# Side-chain swaps in a minibinder against a Novosphingobium DUF1311 protein

The target was a DUF1311 domain-containing protein from an unclassified Novosphingobium. Its site was mostly helical, with a hydrophobic middle and charged edges.

Target sequence: MASALCLAASPAMAQSVTDAQANQMLADMNSSAFDFCTDSDKSKDRAPIEQYNACQTALAELAQTRRNNPGASAGQKEVYAFYEAAVEMGNTYAMLRVDEAPTARVCGNIEKQWVMANRANPNVVGPELRGAQDSTREAVRPLVKLCREKFAAPAGAIAI

Starting binder, 83 residues: MKKFLKEDEEELKKLSPEEEIAIIEEVYKAIERFEDFAKKLKSPKFRRFFAWQVELAFAILKLLIEEFGDKDVEEFFKEKIKK

Structure prediction before any mutation:
């Protein structure tokens, strides 16, 4: 008889990732495409379309990584989501460089980032990744506010 | 550069300069807290990953303000990102 002990000992532990596990996953997923997409020092001397293409490659690599781990835990899915959020931030910047203006597609990608930031689950990650989830959400919020001055919010938009 | 404003000229609602500055100040404060948090991270790769995200967010914000913000907002932002 240990029902109370089981409940006390392991709420979501099988579903969670530690910060050490998340760090290892991000290190294993690192690539030159990811670096050129997200690292402004490596991308700023390249044509904007090259940065945009690197971001698309990084997204494709993430999709393959997800397919290679169909049994991913909830915590592992949060690491994938955080990786995707970083790539989409780079993608938004690259789109701005290509379009030379905050076009409808730039602001559409910012709205996508807002959805992603609001779907983050802090209960299955460690404190370092949780803090990063919070910081990402707060960094995206004013981008959404500025975009909604020029574009109507999409249907079902999440409140700012 | 001005194509976006001409082709999508619909003004639904406009934030005052003070409201825009408050938004930017909130982001700046969040990024400062993130930088302080990142200094405590044990993993150099994890720390660099987070720093890149913060850097990109600032770059995006700068470009949006240059297109959307008025002069008072631009001046405030330039002071905060002078690096």
């Amino acid at each position: 008889m240990a029902s109370a002990l089981c409940l006390a000992a392991s709420p979501a532990m099988a579903q969670s990732v530690t910060d050490a596990q998340a760090n290892q996953m991000l290190a294993d997923m690192n690539s030159s495409a990811f670096d050129f997409c997200t690292d402004s020092d490596k991308s700023k001397d390249r044509a904007p379309i090259e940065q945009y293409n690197a971001c698309q490659t990084a997204l494709a690599e993430l999709a393959q990584t997800r397919r290679n781990n169909p049994g991913a835990s909830a915590g592992q899915k949060e690491v994938y989501a955080f990786y995707e959020a970083a790539v989409e931030m780079g993608n938004t910047y690259a789109m701005l460089r290509v379009d030379e203006a905050p076009t409808a597609r730039v602001c559409g990608n910012i709205e996508k980032q807002w959805v992603m930031a609001n779907r983050a689950n802090p209960n299955v990650v460690g404190p370092e990744l949780r803090g990063a989830q919070d910081s990402t959400r707060e960094a995206v919020r004013p981008l959404v506010k500025l975009c909604r001055e020029k574009f109507a919010a999409p249907a079902g938009a999440i409140a700012i | 550069m001005k194509k976006f404003l001409k082709e999508d000229e619909e003004e639904l609602k406009k934030l005052s300069p003070e409201e825009e500055i408050a938004i930017i100040e909130e982001v700046y404060k969040a990024i400062e807290r993130f930088e302080d948090f990142a200094k405590k991270l044990k993993s150099p790769k994890f720390r660099r990953f987070f720093a890149w995200q913060v850097e990109l967010a600032f770059a995006i914000l700068k470009l949006l303000i240059e297109e959307f913000g008025d002069k008072d907002v631009e001046e405030f932002f330039k002071e905060k990102i002078k690096k």

All structures and outcomes here were computed, and none was checked at the bench. Each trial swapped binder residues in the working design, meaning the best one so far, and was compared with it.

## Trial 1: Met for Phe4, Asp for Phe49

With methionine in place of Phe4 and aspartate in place of Phe49, the binder was predicted to bind far more loosely. Phe49 had nestled among target Leu26, Phe34, Phe82, Tyr83 and Ala86, while Phe4 lay on target Pro102 and Thr103. The variant could not be placed reliably. Burying a carboxylate in that greasy pocket was the likelier problem, though neither swap was tested alone.

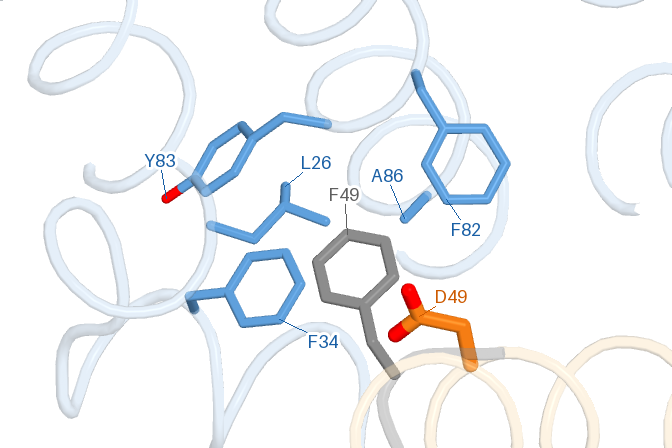
Aspartate in place of Phe49, overlaid on the earlier pose, with the old side chain gray, the new one orange and target residues, including Phe34 and Phe82, blue. Throughout, dashed lines are the polar contacts of just the one model drawn; the description keeps to bonds found in a majority of the models.

## Trial 2: Arg for Ile60, Phe for Leu61

Once arginine stood in place of Ile60 and phenylalanine in place of Leu61, binding was expected to drop sharply. Ile60 had sat among target Met89, Thr92, Tyr93, Leu96 and Leu143, the last also touched by Leu61. No dependable arrangement emerged, but such nonpolar surroundings probably offered little to a charged arginine.

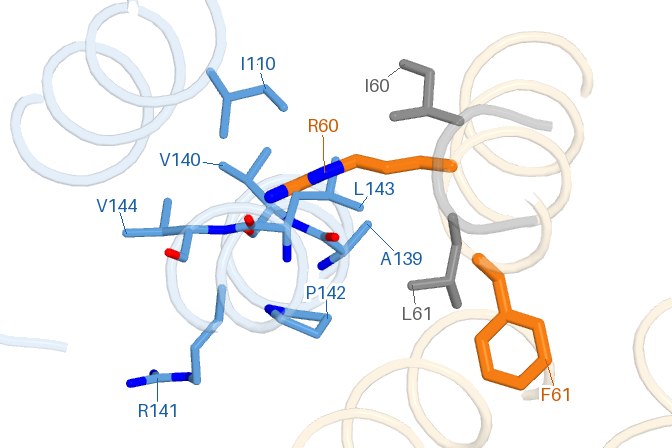
Arginine in place of Ile60 and phenylalanine in place of Leu61, overlaid on the earlier pose near target Pro142 and Leu143.

## Trial 3: Lys for Leu12, Asn for Leu41

For predicted binding, lysine in place of Leu12 with asparagine in place of Leu41 was neutral. Position 12 gave up only a glancing touch on target Ala152, and Asn41 rested on target Glu128 as leucine had. The starting sequence remained the working design.

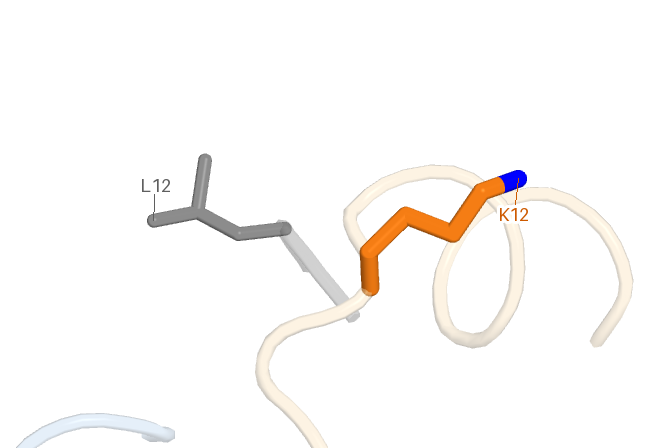
Lysine in place of Leu12, with the old binder overlaid on the new pose.

## Trial 4: Met for Phe34, Arg for Trp52

Per the model, methionine in place of the binder's Phe34 and arginine in place of Trp52 probably boosted affinity greatly. Trp52 had leaned on target Phe34 and hydrogen-bonded to target Asp39, whereas Arg52 formed salt bridges with target Asp35 and Asp39. Met34 kept the contact with target Ser135.

A positive charge beside an acidic patch was the most plausible explanation, although the methionine may have contributed. Elsewhere, binder Val27 and Ala30 gained contacts with target Leu143 and Ala139, while binder Gln53 lost its hydrogen bond to target Thr136. Both swaps entered the working design.

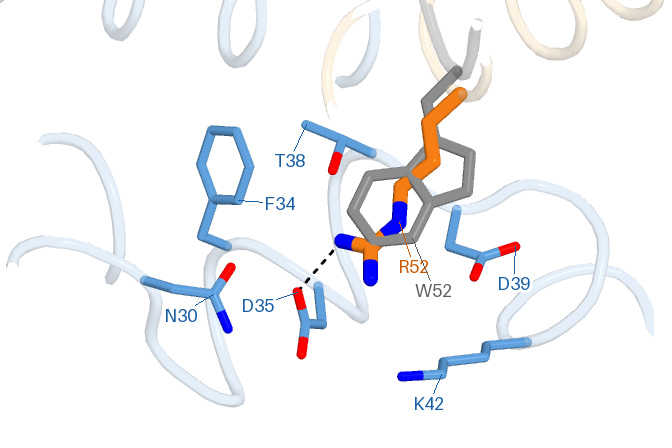
Arginine in place of Trp52, with target Phe34, Asp35 and Asp39.

## Trial 5: Leu for Pro44, Pro for Ala59

Leucine in place of Pro44 and proline in place of Ala59 gave much looser predicted binding. Pro44 had had no consistent partner, and Ala59 had rested on target Tyr93. The variant's position was too uncertain to interpret. Proline lacks the backbone hydrogen that a helix needs, so it may have distorted the middle of the binder's third helix.

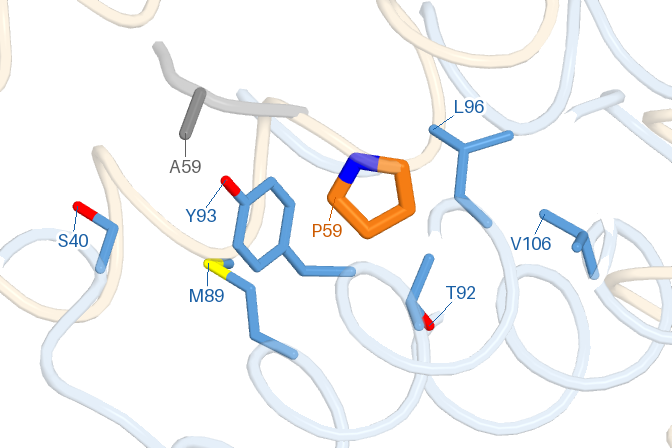
Proline in place of Ala59, overlaid on the earlier pose near target Tyr93.

## Trial 6: Gln for Ile23, Tyr for Glu26

With glutamine in place of Ile23 and tyrosine in place of Glu26, binding was expected to decrease steeply. Gln23 still met target Lys145 but lost isoleucine's contact with target Leu146. Tyr26 stayed on target Pro142 but could not reproduce glutamate's salt bridge to Lys145. Either loss could have mattered, and neither swap was kept.

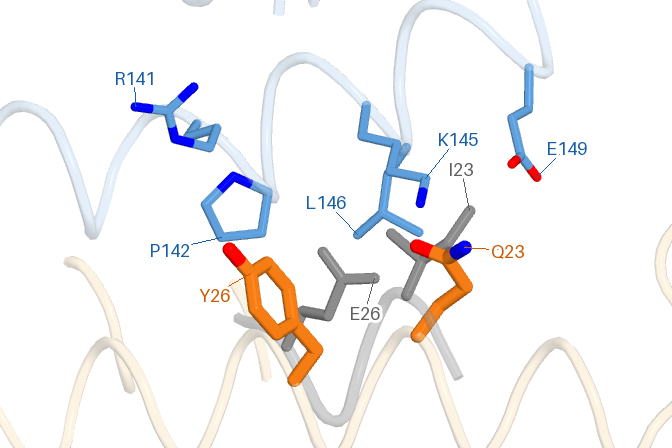
Glutamine in place of Ile23 and tyrosine in place of Glu26, with target Pro142, Lys145 and Leu146.

## Trial 7: Thr for Ala59, Gly for Leu64

Threonine in place of Ala59 with glycine in place of Leu64 was neutral for modelled binding. Thr59 stayed against target Tyr93, while Gly64 only grazed target Leu96. Binder Phe68 picked up contact with Leu96, perhaps covering for the missing leucine. The working design was unchanged.

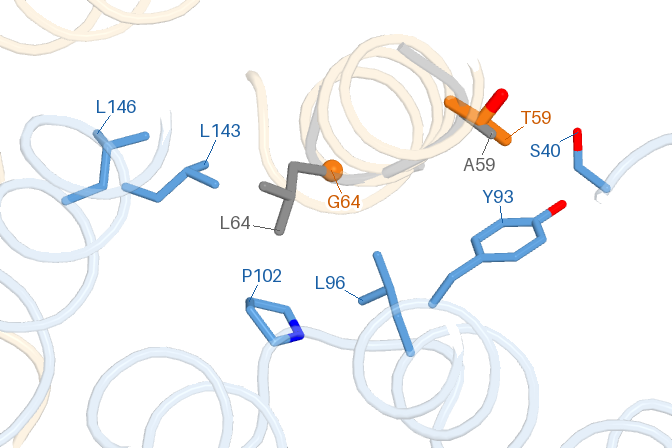
Threonine in place of Ala59 and glycine in place of Leu64, with target Tyr93 and Leu96.

## Trial 8: Leu for Phe50, Gly for Phe68

According to the model, leucine in place of Phe50 and glycine in place of Phe68 probably left affinity about the same. Leu50 kept target Ala132 but lost target Phe82, and Gly68 gave up target Leu146 and Lys150. New contacts from binder Phe46 and Phe49 may have compensated. The pair was not adopted.

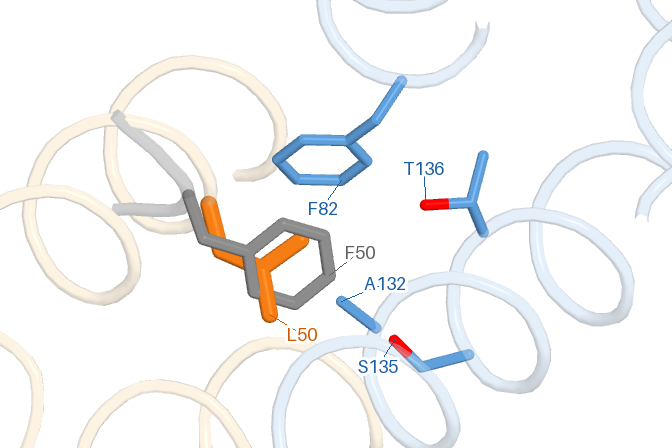
Leucine in place of Phe50, with target Phe82 and Ala132.

## Trial 9: Asn for Pro44, Ile for Ala59

Carrying asparagine in place of Pro44 and isoleucine in place of Ala59, the binder was predicted to hold on far more loosely. Position 44 still had no lasting contact, and Ile59 still met target Tyr93, but the binder's second helix lost contacts with target Ala139, Leu143 and Leu146. Isoleucine's bulk may have tilted the binder, or the start of the third helix may have needed its proline.

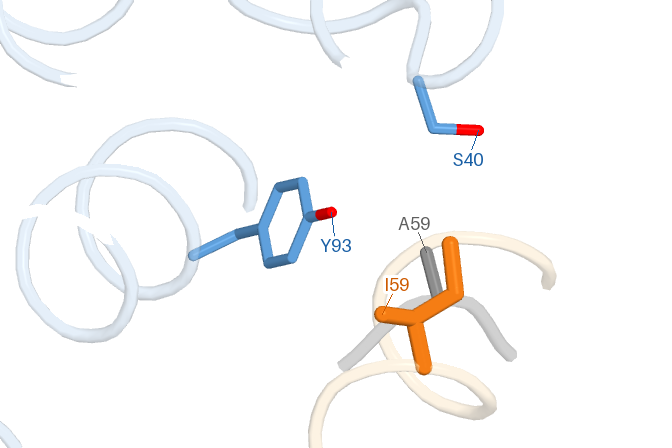
Isoleucine in place of Ala59, with target Ser40 and Tyr93.

## Trial 10: Leu for Lys45, Ile for Glu67

Once leucine went in place of Lys45 and isoleucine in place of Glu67, expected binding fell far below that of the working design. Leu45 added target Asn23 and Leu26 to lysine's contact with target Ala27. Ile67 reached target Thr103, where glutamate had only brushed target Ala101. Binder Ala30 lost target Ala139, but overall the contacts did not explain the drop.

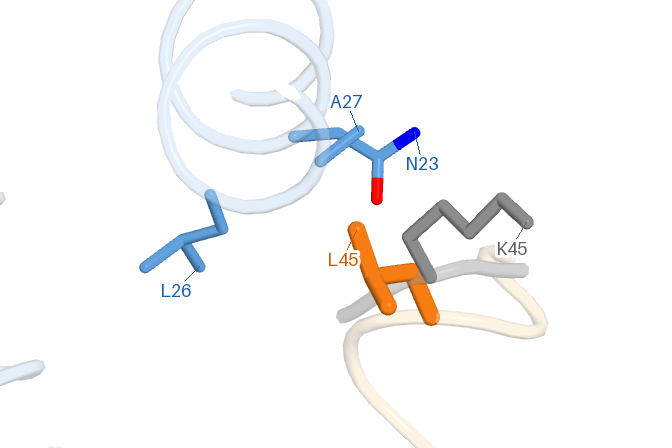
Leucine in place of Lys45, with target Asn23, Leu26 and Ala27.

## Trial 11: Phe for Asp8, Tyr for Glu55

For computed binding, phenylalanine in place of Asp8 with tyrosine in place of Glu55 was strongly detrimental. Asp8 had made no regular contact, and Glu55 had only skimmed target Ser40. With no trustworthy structure for the new complex, the cause stayed unclear.

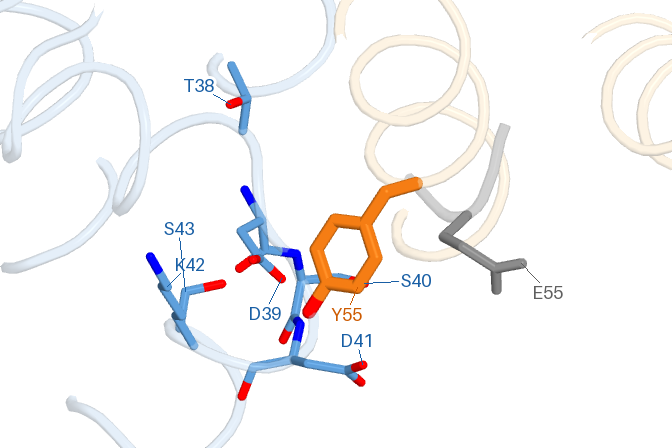
Tyrosine in place of Glu55, overlaid on the earlier pose near target Asp39, Ser40 and Asp41.

## Trial 12: Tyr for Leu41, Phe for Pro44

Per the model, tyrosine in place of Leu41 and phenylalanine in place of Pro44 probably lowered affinity a great deal. Tyr41 kept target Glu128 and Phe44 found no stable partner, yet the binder shifted, losing contacts with target Phe82, Ala139 and Leu143. As in the earlier Pro44 swaps, altered geometry at the start of the helix was a possible cause.

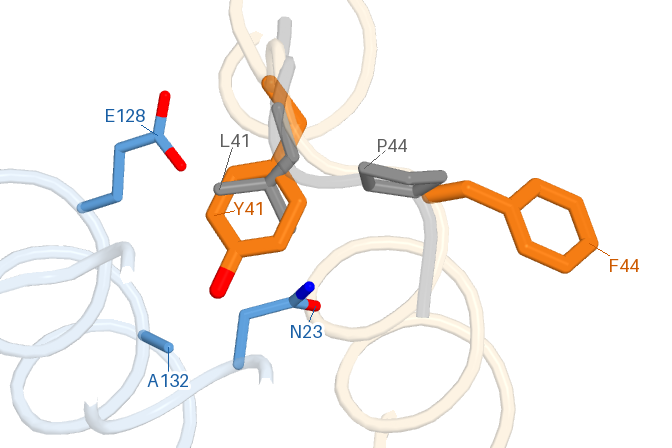
Tyrosine in place of Leu41 and phenylalanine in place of Pro44, with target Asn23 and Glu128.

## Trial 13: Tyr for Glu20, Gln for Ile24

Tyrosine in place of Glu20 and glutamine in place of Ile24 made predicted binding far looser. Both original residues had lightly touched target Leu146, and neither replacement held a contact. The binder moved, giving up contacts with target Lys145, Lys150 and Phe151. A polar residue at 24 may have disturbed the binder's own packing.

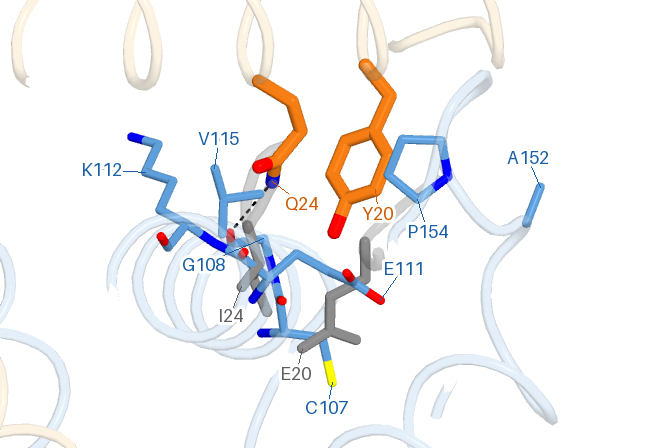
Tyrosine in place of Glu20 and glutamine in place of Ile24, with the old binder overlaid on the new pose near target Glu111 and Lys112.

## Trial 14: Met for Leu12, His for Leu15

With methionine in place of Leu12 and histidine in place of Leu15, binding was expected to stay level. Met12 kept target Lys150 but lost target Phe151, and position 15 traded target Glu149 for Lys150, suggesting an adaptable loop. The working design was still that of trial 4.

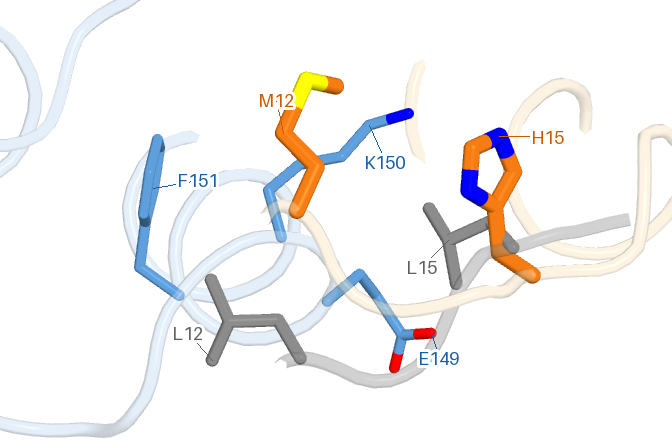
Methionine in place of Leu12 and histidine in place of Leu15, with the old binder overlaid on the new pose near target Glu149, Lys150 and Phe151.

## Trial 15: Lys for Phe4, Gly for Ala59

For predicted binding, lysine in place of Phe4 with glycine in place of Ala59 was beneficial. Phe4 had no persistent contact in the working design, whereas Lys4 lay against target Ala101. Gly59 eased off target Tyr93, and binder Ile60 regained target Leu143. Lysine may have suited an exposed loop better, or glycine may have let the helix settle closer. Both swaps were carried forward.

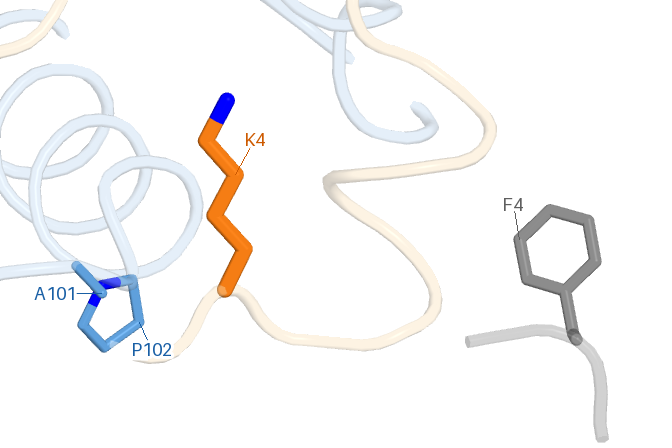
Lysine in place of Phe4, with the old binder overlaid on the new pose near target Ala101 and Pro102.

## Trial 16: Glu for Leu12, Val for Ile23

In the model, glutamate in place of Leu12 and valine in place of Ile23 probably did not alter affinity. Glu12 let go of target Lys150. Val23 lost target Glu149 but kept target Lys145 and Leu146, so a smaller hydrophobic residue apparently sufficed. Neither swap was retained.

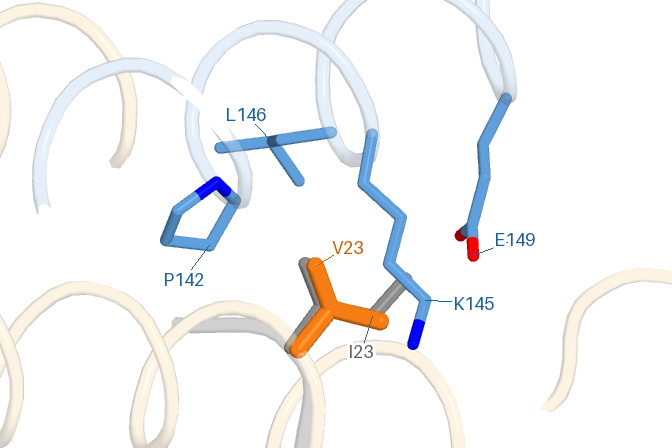
Valine in place of Ile23, with target Lys145, Leu146 and Glu149.

## Trial 17: Glu for Leu12, Tyr for Leu61

Given glutamate in place of Leu12 and tyrosine in place of Leu61, the binder was predicted to bind much more loosely. Glu12 again lost target Lys150. Leu61 had no settled partner, while Tyr61 hydrogen-bonded to the backbone of target Ala139 and pressed on target Pro142 and Leu143. However, binder Glu20 lost its salt bridge to Lys150, and binder Ile23 lost target Lys145 and Glu149. Since Glu12 had just been tolerated, suspicion fell on the tyrosine, which may have wedged the second helix away.

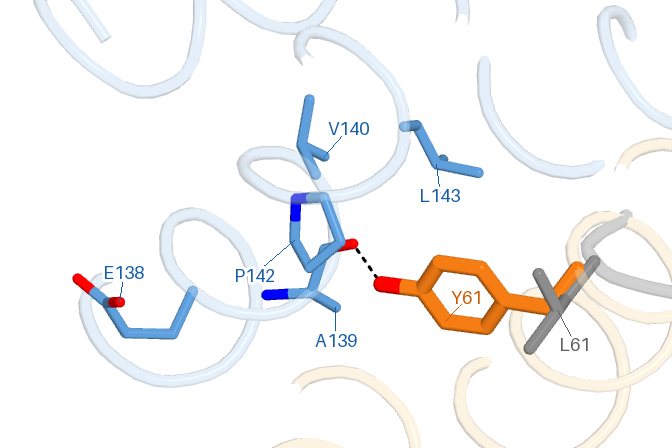
Tyrosine in place of Leu61, with target Ala139, Pro142 and Leu143.

## The resulting design and what the target wants

The best design came from trial 15, with lysine in place of Phe4, methionine in place of Phe34, arginine in place of Trp52 and glycine in place of Ala59. Its predicted binding was far better than the starting binder's, and its interface was modelled with confidence.

Final sequence: MKKKLKEDEEELKKLSPEEEIAIIEEVYKAIERMEDFAKKLKSPKFRRFFARQVELAFGILKLLIEEFGDKDVEEFFKEKIKK

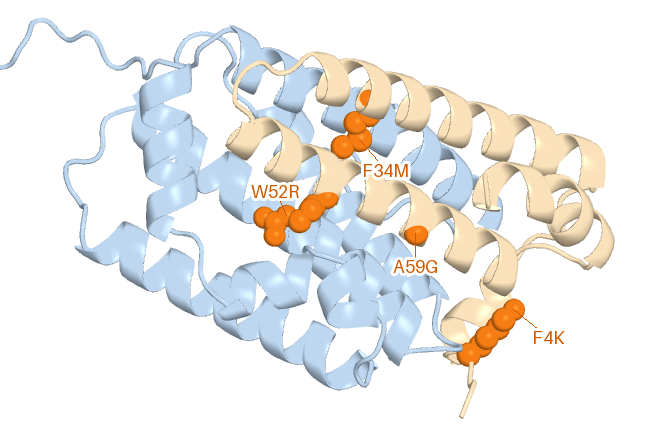
The whole final complex, with the target pale blue, the binder pale orange and the changed side chains as orange spheres.

The predictions favored a hydrophobic face on the binder's third helix: aromatic Phe46 and Phe49 by target Leu26 and Phe82, and aliphatic Leu56, Ile60 and Leu63 along target Met89, Tyr93 and Leu96. At the edges they favored complementary charges, with binder Arg52 facing target Asp35 and Asp39, and binder Glu26 and Glu20 facing target Lys145 and Lys150. They also leaned toward isoleucine or valine at binder position 23 and a small residue at 59, while positions 12, 15, 50, 64 and 68 showed room for change.

Because the swaps came in pairs, the cautions are inferences. The predictions argued against charge at 49 or 60, proline or bulk at 59, aromatic rings at 61, glutamine at 23 or 24, and removing Pro44. They also disfavored trading charged residues for greasy ones, even when that added contacts.